Mutating a nanobody against a Gordonia DUF3263 protein

The target is a DUF3263 domain-containing protein from Gordonia: MTNALHDTRNDVAREMARYLEQWAPFGGGDDEIFTTFGVSPSVFYSRLVHSLRVDPSLVVAHDVDKLIAYCVRKAGIAADAHAR

The starting nanobody, numbered sequentially along its chain: QVQLVESGGGSVQAGGSLRLSCAASGSTSSIDSMGWFRQAPGKEREGVAALYTGDGSTYYANSVKGRFTVSLDNAKNTVYLQMNSLKPEDTALYYCAAHVDDEDGGYGDDDNLYWGQGTQVTVSA

Co-folded model of the target and the binder:
Amino acid sequence: MTNALHDTRNDVAREMARYLEQWAPFGGGDDEIFTTFGVSPSVFYSRLVHSLRVDPSLVVAHDVDKLIAYCVRKAGIAADAHAR
Amino acid sequence: QVQLVESGGGSVQAGGSLRLSCAASGSTSSIDSMGWFRQAPGKEREGVAALYTGDGSTYYANSVKGRFTVSLDNAKNTVYLQMNSLKPEDTALYYCAAHVDDEDGGYGDDDNLYWGQGTQVTVSA
């Protein structure tokens, strides 16, 4: 049986999106991103921008446009810091 | 437009319990998230627990999982933090926070965030 449970990449994207929904309203949560997901905050937010634009249903709340805008700001700040 | 009043802080010995309360008033129907944050001297403010008011989902920092429980009384617009098995490391000023869902404001925008004045929790060894 092919793995009919879940696409592992899709499951990770959903978990990242749920974590985003938890802390994004408050502007926090960056300190635990690496320990939770194994990526830097800049990678976290960049992946979420892409994932949410491709599949907005990863977010169960109707504020997906606010979440994308927030992630763009967070990814843009981090991308500027690492643009070398 | 939203006011938050915390209560329930105090001093306890390690292993003890405290229950914090945060009563929200004002334009509370627009609140979509409430949470507890804490700041110890010389450290940055950190998230402790959060609650999404739409579906009641709760979230916890790893350091408090299994010891702290956040809950909401919708009728009173009051969020609680039950803190059990307290450790000296839990000593901090605890803040209640609320995010207001506003079409013009963004997430992480100070204009959409409301904070209480904080309640001190001190845990003695």

Every structure and binding outcome here comes from computation, not from experiment.

Round 1 mutates the nanobody's alanine 98 to methionine and aspartate 101 to lysine, both in the CDR3 loop. Ala98 grazes the target's Phe26, and Asp101 forms a salt bridge with its Lys66. Is the variant predicted to bind more tightly than the parent, the best design so far?

Result: No, about as tightly, so the parent stays. Neither new residue holds a steady contact, and the salt bridge appears dispensable.

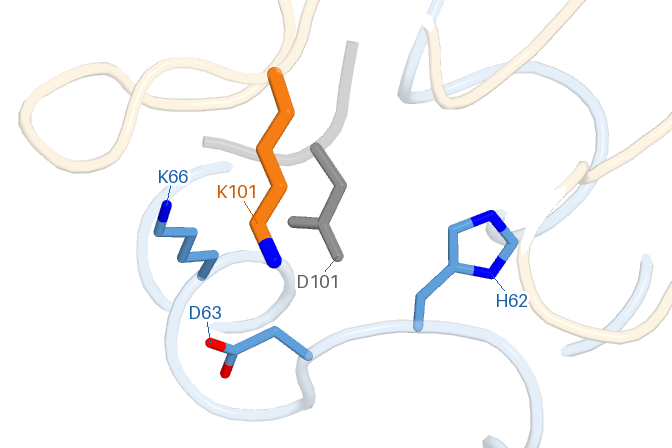
Aspartate 101 to lysine, with the old side chain gray, the new one orange, and the target's His62, Asp63 and Lys66 blue. Dashes in these pictures mark polar contacts in a single prediction; the text counts only contacts that most of the models share.

Round 2 changes aspartate 32 to phenylalanine and serine 33 to threonine in CDR1. Asp32 has no steady partner, while Ser33 rests against the target's Pro25 and Phe26. True or false: the pair would boost predicted affinity.

Result: False; it drops sharply. The variant cannot be placed reliably on the target, and the two mutations' effects cannot be separated.

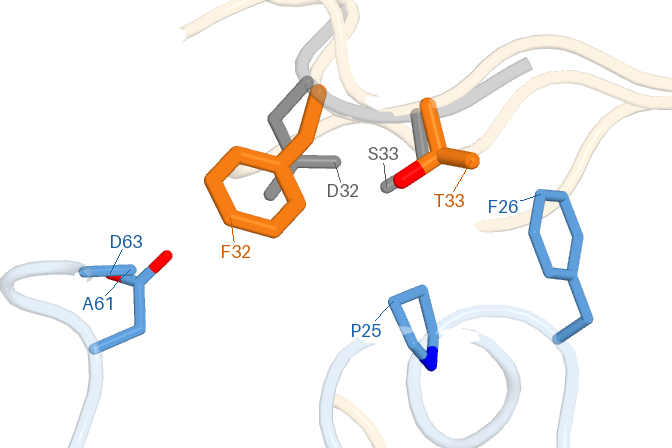
Aspartate 32 to phenylalanine and serine 33 to threonine, overlaid on the parent's pose near the target's Pro25 and Phe26.

Round 3 tries serine 33 to tyrosine with glycine 108 to aspartate. Besides Ser33's contacts, this involves CDR3, where Gly108 makes backbone hydrogen bonds with the target's Ala24 and Pro25. Does the pair improve modelled recognition?

Result: No, it worsens, and the binding position becomes uncertain. Glycine may allow a close backbone approach that aspartate obstructs, though either mutation could be responsible.

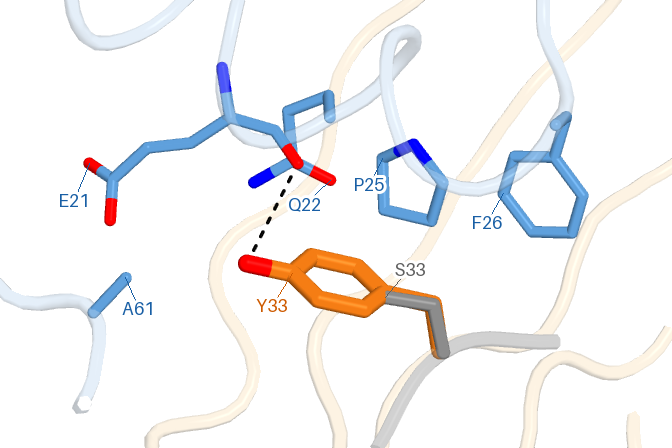
Serine 33 to tyrosine, near the target's Glu21, Gln22, Pro25 and Phe26.

Round 4 changes glutamate 103 to phenylalanine, at a CDR3 position that only brushes the target's Lys66. Does predicted binding get worse or better?

Result: Most likely neither. The ring finds no lasting partner, and the lost negative charge seems to have contributed little.

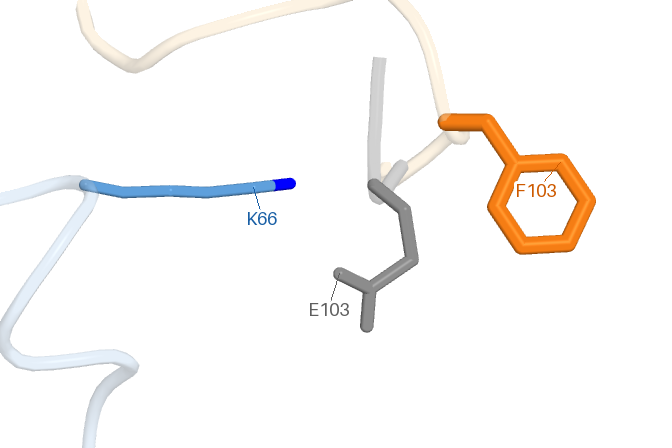
Glutamate 103 to phenylalanine, with the target's Lys66.

Round 5 combines glycine 35 to glutamate in CDR1 with leucine 113 to tyrosine in CDR3. Gly35 lightly touches the target's Phe26, and Leu113 packs against it. Is this variant expected to bind more tightly?

Result: No, far less tightly, with no dependable model of the complex. Added bulk or a buried charge could disrupt the space around that ring.

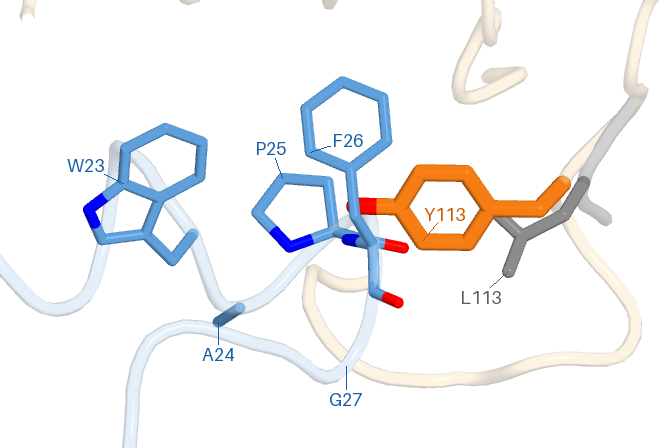
Leucine 113 to tyrosine, overlaid on the parent's pose near the target's Pro25 and Phe26.

Round 6 makes histidine 99 to valine and aspartate 102 to tyrosine in CDR3. His99 leans on the target's Pro25, and Asp102's backbone hydrogen-bonds to its Lys66. True or false: computed affinity would rise.

Result: False; it stays about level. Val99 touches the target's Pro25 and Phe26, while Tyr102 keeps the hydrogen bond, as a backbone can with many different side chains.

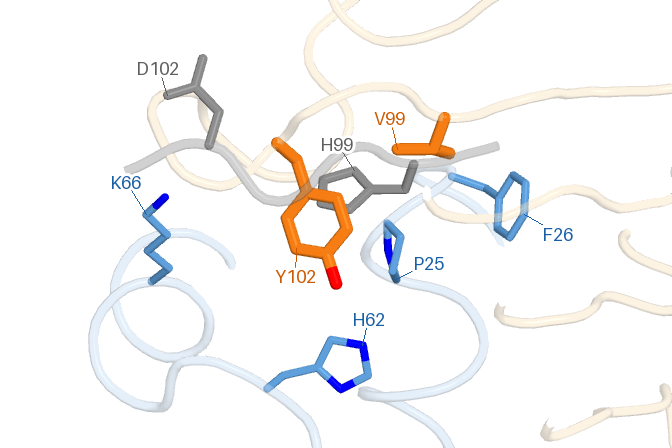
Histidine 99 to valine and aspartate 102 to tyrosine, near the target's Pro25, Phe26 and Lys66.

Round 7 changes only leucine 113 to histidine, replacing a side chain that lies against the target's Phe26. Does this confer better predicted recognition?

Result: No, recognition worsens and no clear binding arrangement emerges. Flexible, nonpolar leucine probably fits against that ring better than a flat, polar histidine.

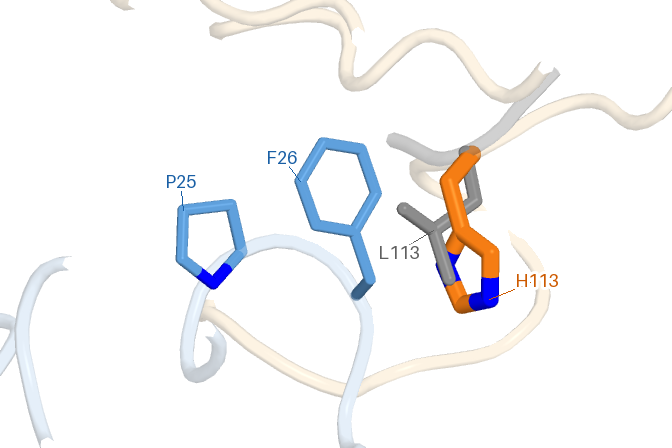
Leucine 113 to histidine, beside the target's Pro25 and Phe26.

Round 8 changes aspartate 55 to asparagine, at a CDR2 position without steady target contact. Is binding expected to get worse or better?

Result: Neither, most likely. Asn55 is equally unengaged, so charge here seems to matter little.

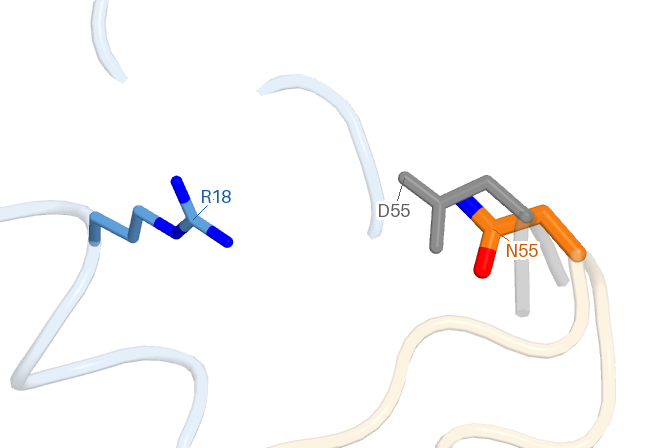
Aspartate 55 to asparagine, with the target's Arg18.

Round 9 changes tyrosine 59 to methionine in CDR2, where the tyrosine packs against the target's Gln22. Does the variant bind more tightly in the prediction?

Result: Yes, and it becomes the parent. Met59 nestles against the target's Arg18, Tyr19, Gln22 and Trp23. The nanobody's Ser57 and Asn62 also gain hydrogen bonds, to the target's Gln22 and Thr35 respectively. A flexible chain probably follows this helical surface better than a rigid ring.

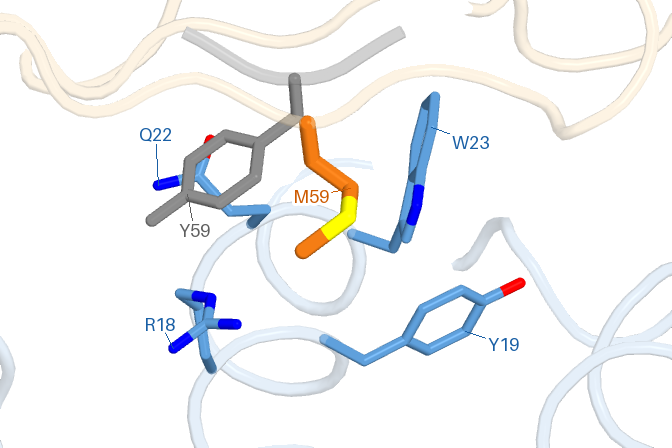
Tyrosine 59 to methionine, among the target's Arg18, Tyr19, Gln22 and Trp23.

Round 10 pairs tyrosine 52 to phenylalanine in CDR2 with glycine 105 to asparagine in CDR3. Tyr52 touches the target's Ala61 and His62, hydrogen-bonding to the former's backbone, and Gly105's backbone bonds to the target's Lys66. True or false: modelled affinity would increase.

Result: False; it barely moves. Phe52 keeps the packing and Asn105 the backbone bond, suggesting that tyrosine's hydroxyl adds little.

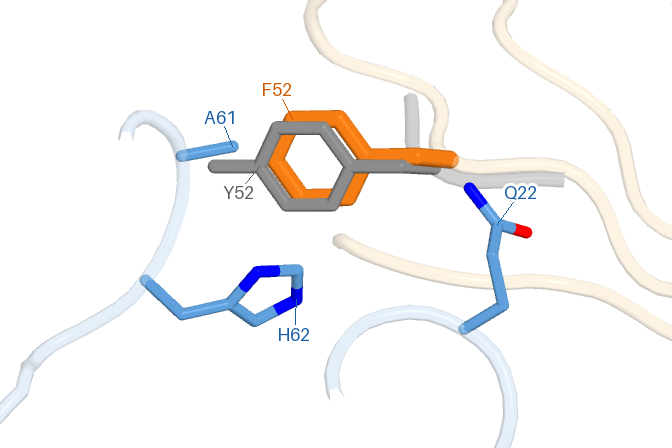
Tyrosine 52 to phenylalanine, near the target's Ala61 and His62.

Round 11 tries tyrosine 52 to glutamate with aspartate 102 to glycine. The parent uses these positions to reach the target's Ala61 and His62, and its Lys66, respectively. Does predicted recognition improve?

Result: No, it is essentially unaffected. Glu52 hydrogen-bonds to the target's His62, as does the nanobody's Tyr107, but positions 102 and 105 lose their bonds to the target's Lys66. Gains and losses may cancel.

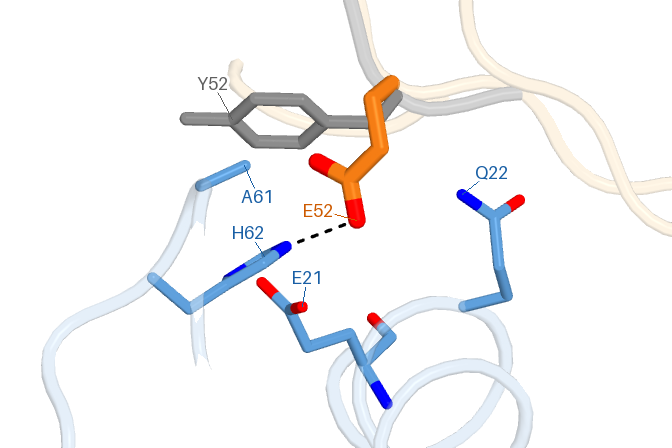
Tyrosine 52 to glutamate, near the target's Ala61 and His62.

Round 12 makes serine 33 to leucine and methionine 59 to tyrosine. Ser33 meets the target's Pro25 and Phe26, while Met59 covers its Arg18, Tyr19, Gln22 and Trp23. Does computed binding get worse or better?

Result: Much worse, most likely, and the complex cannot be modelled with confidence. Reversing round 9 probably costs something, but the starting design tolerates Tyr59, so Leu33 may contribute too.

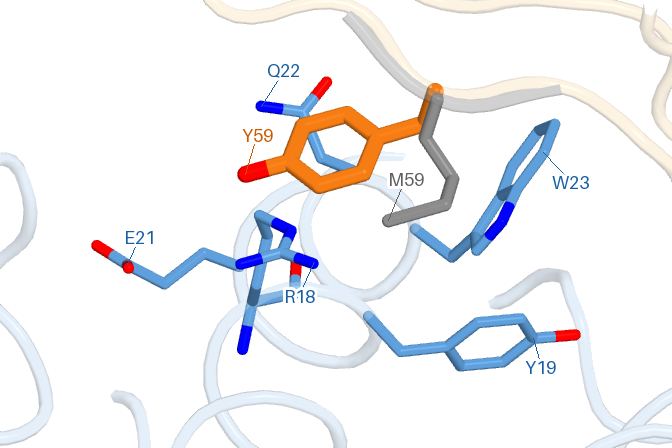
Methionine 59 to tyrosine, overlaid on the parent's pose near the target's Arg18, Tyr19, Gln22 and Trp23.

Round 13 combines alanine 98 to isoleucine with leucine 113 to tryptophan. Ala98 skims the target's Phe26, and Leu113 presses on it. Is tighter binding predicted?

Result: No, far weaker binding, without a trustworthy placement. Ile98 may share the blame, but all three ring replacements at position 113 have accompanied losses, suggesting a snug fit for leucine.

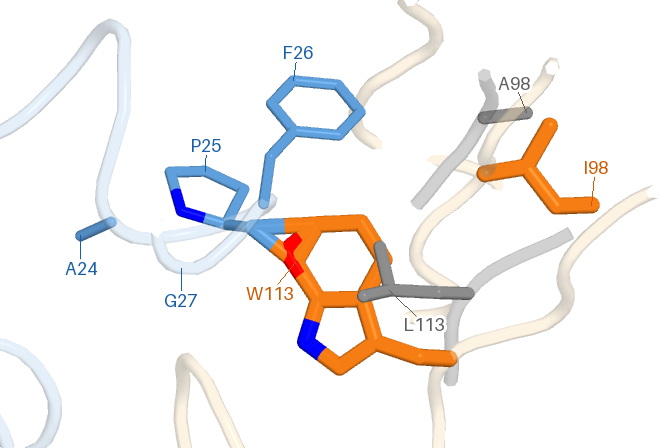
Alanine 98 to isoleucine and leucine 113 to tryptophan, near the target's Pro25 and Phe26.

Round 14 changes alanine 97 to phenylalanine and tyrosine 107 to tryptophan in CDR3. Ala97 contacts the target's Phe26. Tyr107 sits among its Ala24, Pro25, His62, Lys66, Leu67 and Tyr70, with a backbone hydrogen bond to its Arg73. True or false: expected affinity would go up.

Result: False; it falls steeply, and the docking becomes unreliable. Either larger side chain could overfill an already occupied space.

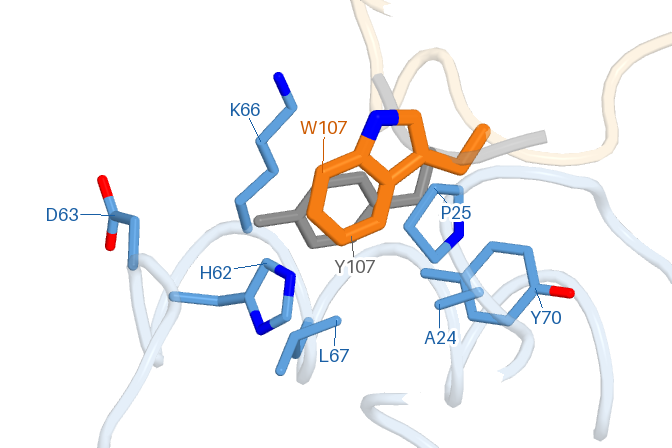
Tyrosine 107 to tryptophan, among the target's Ala24, Pro25, Lys66, Leu67 and Tyr70.

Round 15 pairs tyrosine 52 to lysine with aspartate 101 to tyrosine. Tyr52 contacts the target's Ala61 and His62, and in this parent Asp101 only grazes its Lys66. Does modelled recognition improve?

Result: Yes, it improves, and both mutations join the parent. Lys52 lies along the target's Glu21 and Gln22, while Tyr101 takes over packing against its His62. The pair may cover more surface, with lysine's charge suiting the nearby glutamate, but neither is tested alone.

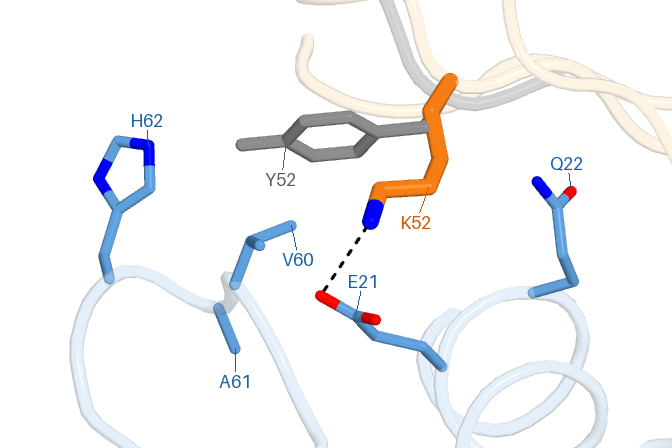
Tyrosine 52 to lysine, near the target's Glu21, Gln22, Ala61 and His62.

Round 16 makes serine 33 to tyrosine and, in CDR2, alanine 50 to serine. Ser33 touches the target's Pro25 and Phe26, and Ala50 its Trp23. Does predicted binding get worse or better?

Result: Better, most likely, and both are carried forward. Tyr33 keeps serine's contacts, reaches the target's Glu21 and Gln22, and hydrogen-bonds to that glutamate's backbone. Ser50 bonds to both backbone and side chain of the target's Gln22. Both plausibly help. Tyr33's poorer showing in round 3 may reflect the accompanying Asp108 or the different parent.

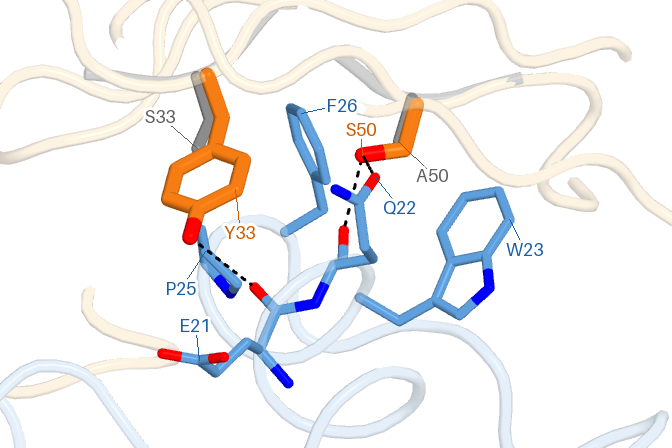
Serine 33 to tyrosine and alanine 50 to serine, by the target's Glu21, Gln22, Trp23, Pro25 and Phe26.

Round 17 changes serine 50 to tyrosine. Ser50 hydrogen-bonds to the target's Gln22 and packs against it and the neighboring Trp23. Is the variant expected to bind more tightly?

Result: No, far less tightly, and no convincing complex is found. The hydroxyl now sits on a large ring, for which there is probably no room.

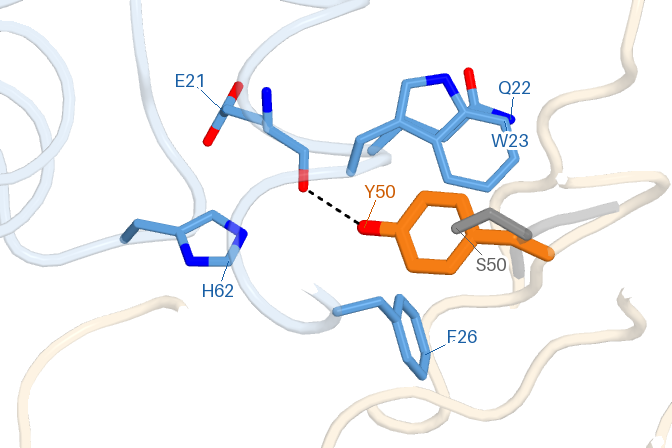
Serine 50 to tyrosine, near the target's Gln22, Trp23 and Phe26.

Round 18 changes serine 50 to methionine, at the same spot beside the target's Gln22 and Trp23. True or false: predicted affinity would climb.

Result: False; it drops a long way. Met50 touches the target's Gln22, Trp23 and Phe26, and the nanobody's Lys52 gains a salt bridge to the target's Glu21. However, serine's hydrogen bonds vanish, and the nanobody's Tyr107 loses hold of the target's Asp63. Since alanine is tolerated, size probably matters here as well as bonding.

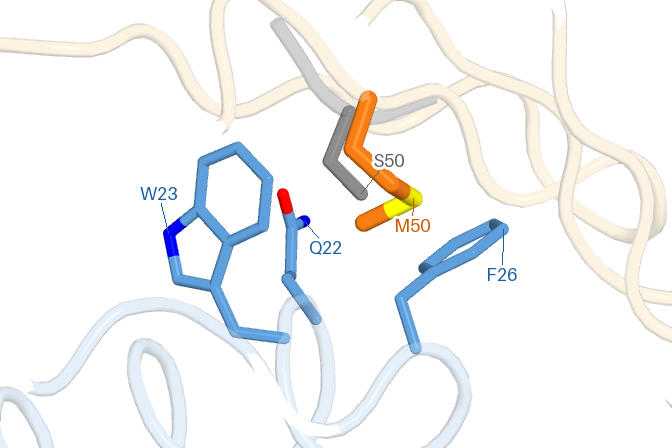
Serine 50 to methionine, by the target's Gln22, Trp23 and Phe26.

The best design comes from round 16 and carries Tyr33, Ser50, Lys52, Met59 and Tyr101. It has a confidently modelled interface and is predicted to bind far better than the start: QVQLVESGGGSVQAGGSLRLSCAASGSTSSIDYMGWFRQAPGKEREGVASLKTGDGSTMYANSVKGRFTVSLDNAKNTVYLQMNSLKPEDTALYYCAAHVYDEDGGYGDDDNLYWGQGTQVTVSA

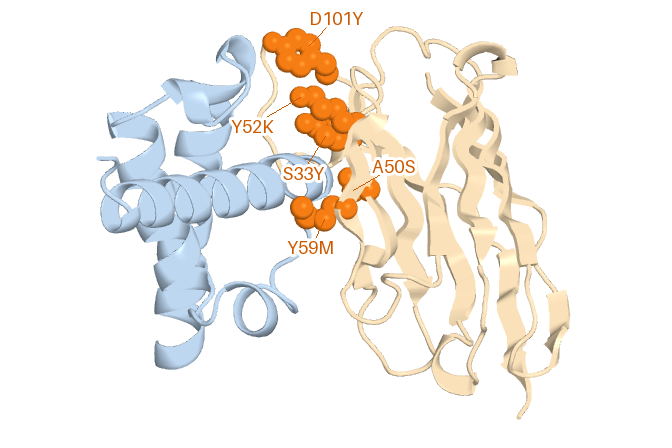
The final complex, with the target pale blue, the nanobody pale orange and the mutated side chains as orange spheres.

The predictions favor a close fit along the target's helical stretch from Arg18 to Phe26. On the nanobody, that means flexible methionine at 59, a small hydrogen-bonding serine at 50 and, alongside that serine, tyrosine at 33. Nonpolar Phe37, Ala97 and Leu113 surround the target's Phe26. The nanobody's Tyr107 bridges to a second patch, the target's Asp63, Lys66, Leu67 and Tyr70, while the backbone at nanobody positions 102, 103 and 105 holds that lysine. Lys52 and Tyr101 are favored as a pair.

The clearest things to avoid, by these predictions, are bulk at 50 and histidine at 113. Larger residues at 35, 97, 107, 108 and 113 are suspect, though tested only in pairs. Removing the negative charge at 55 or 103 makes little predicted difference.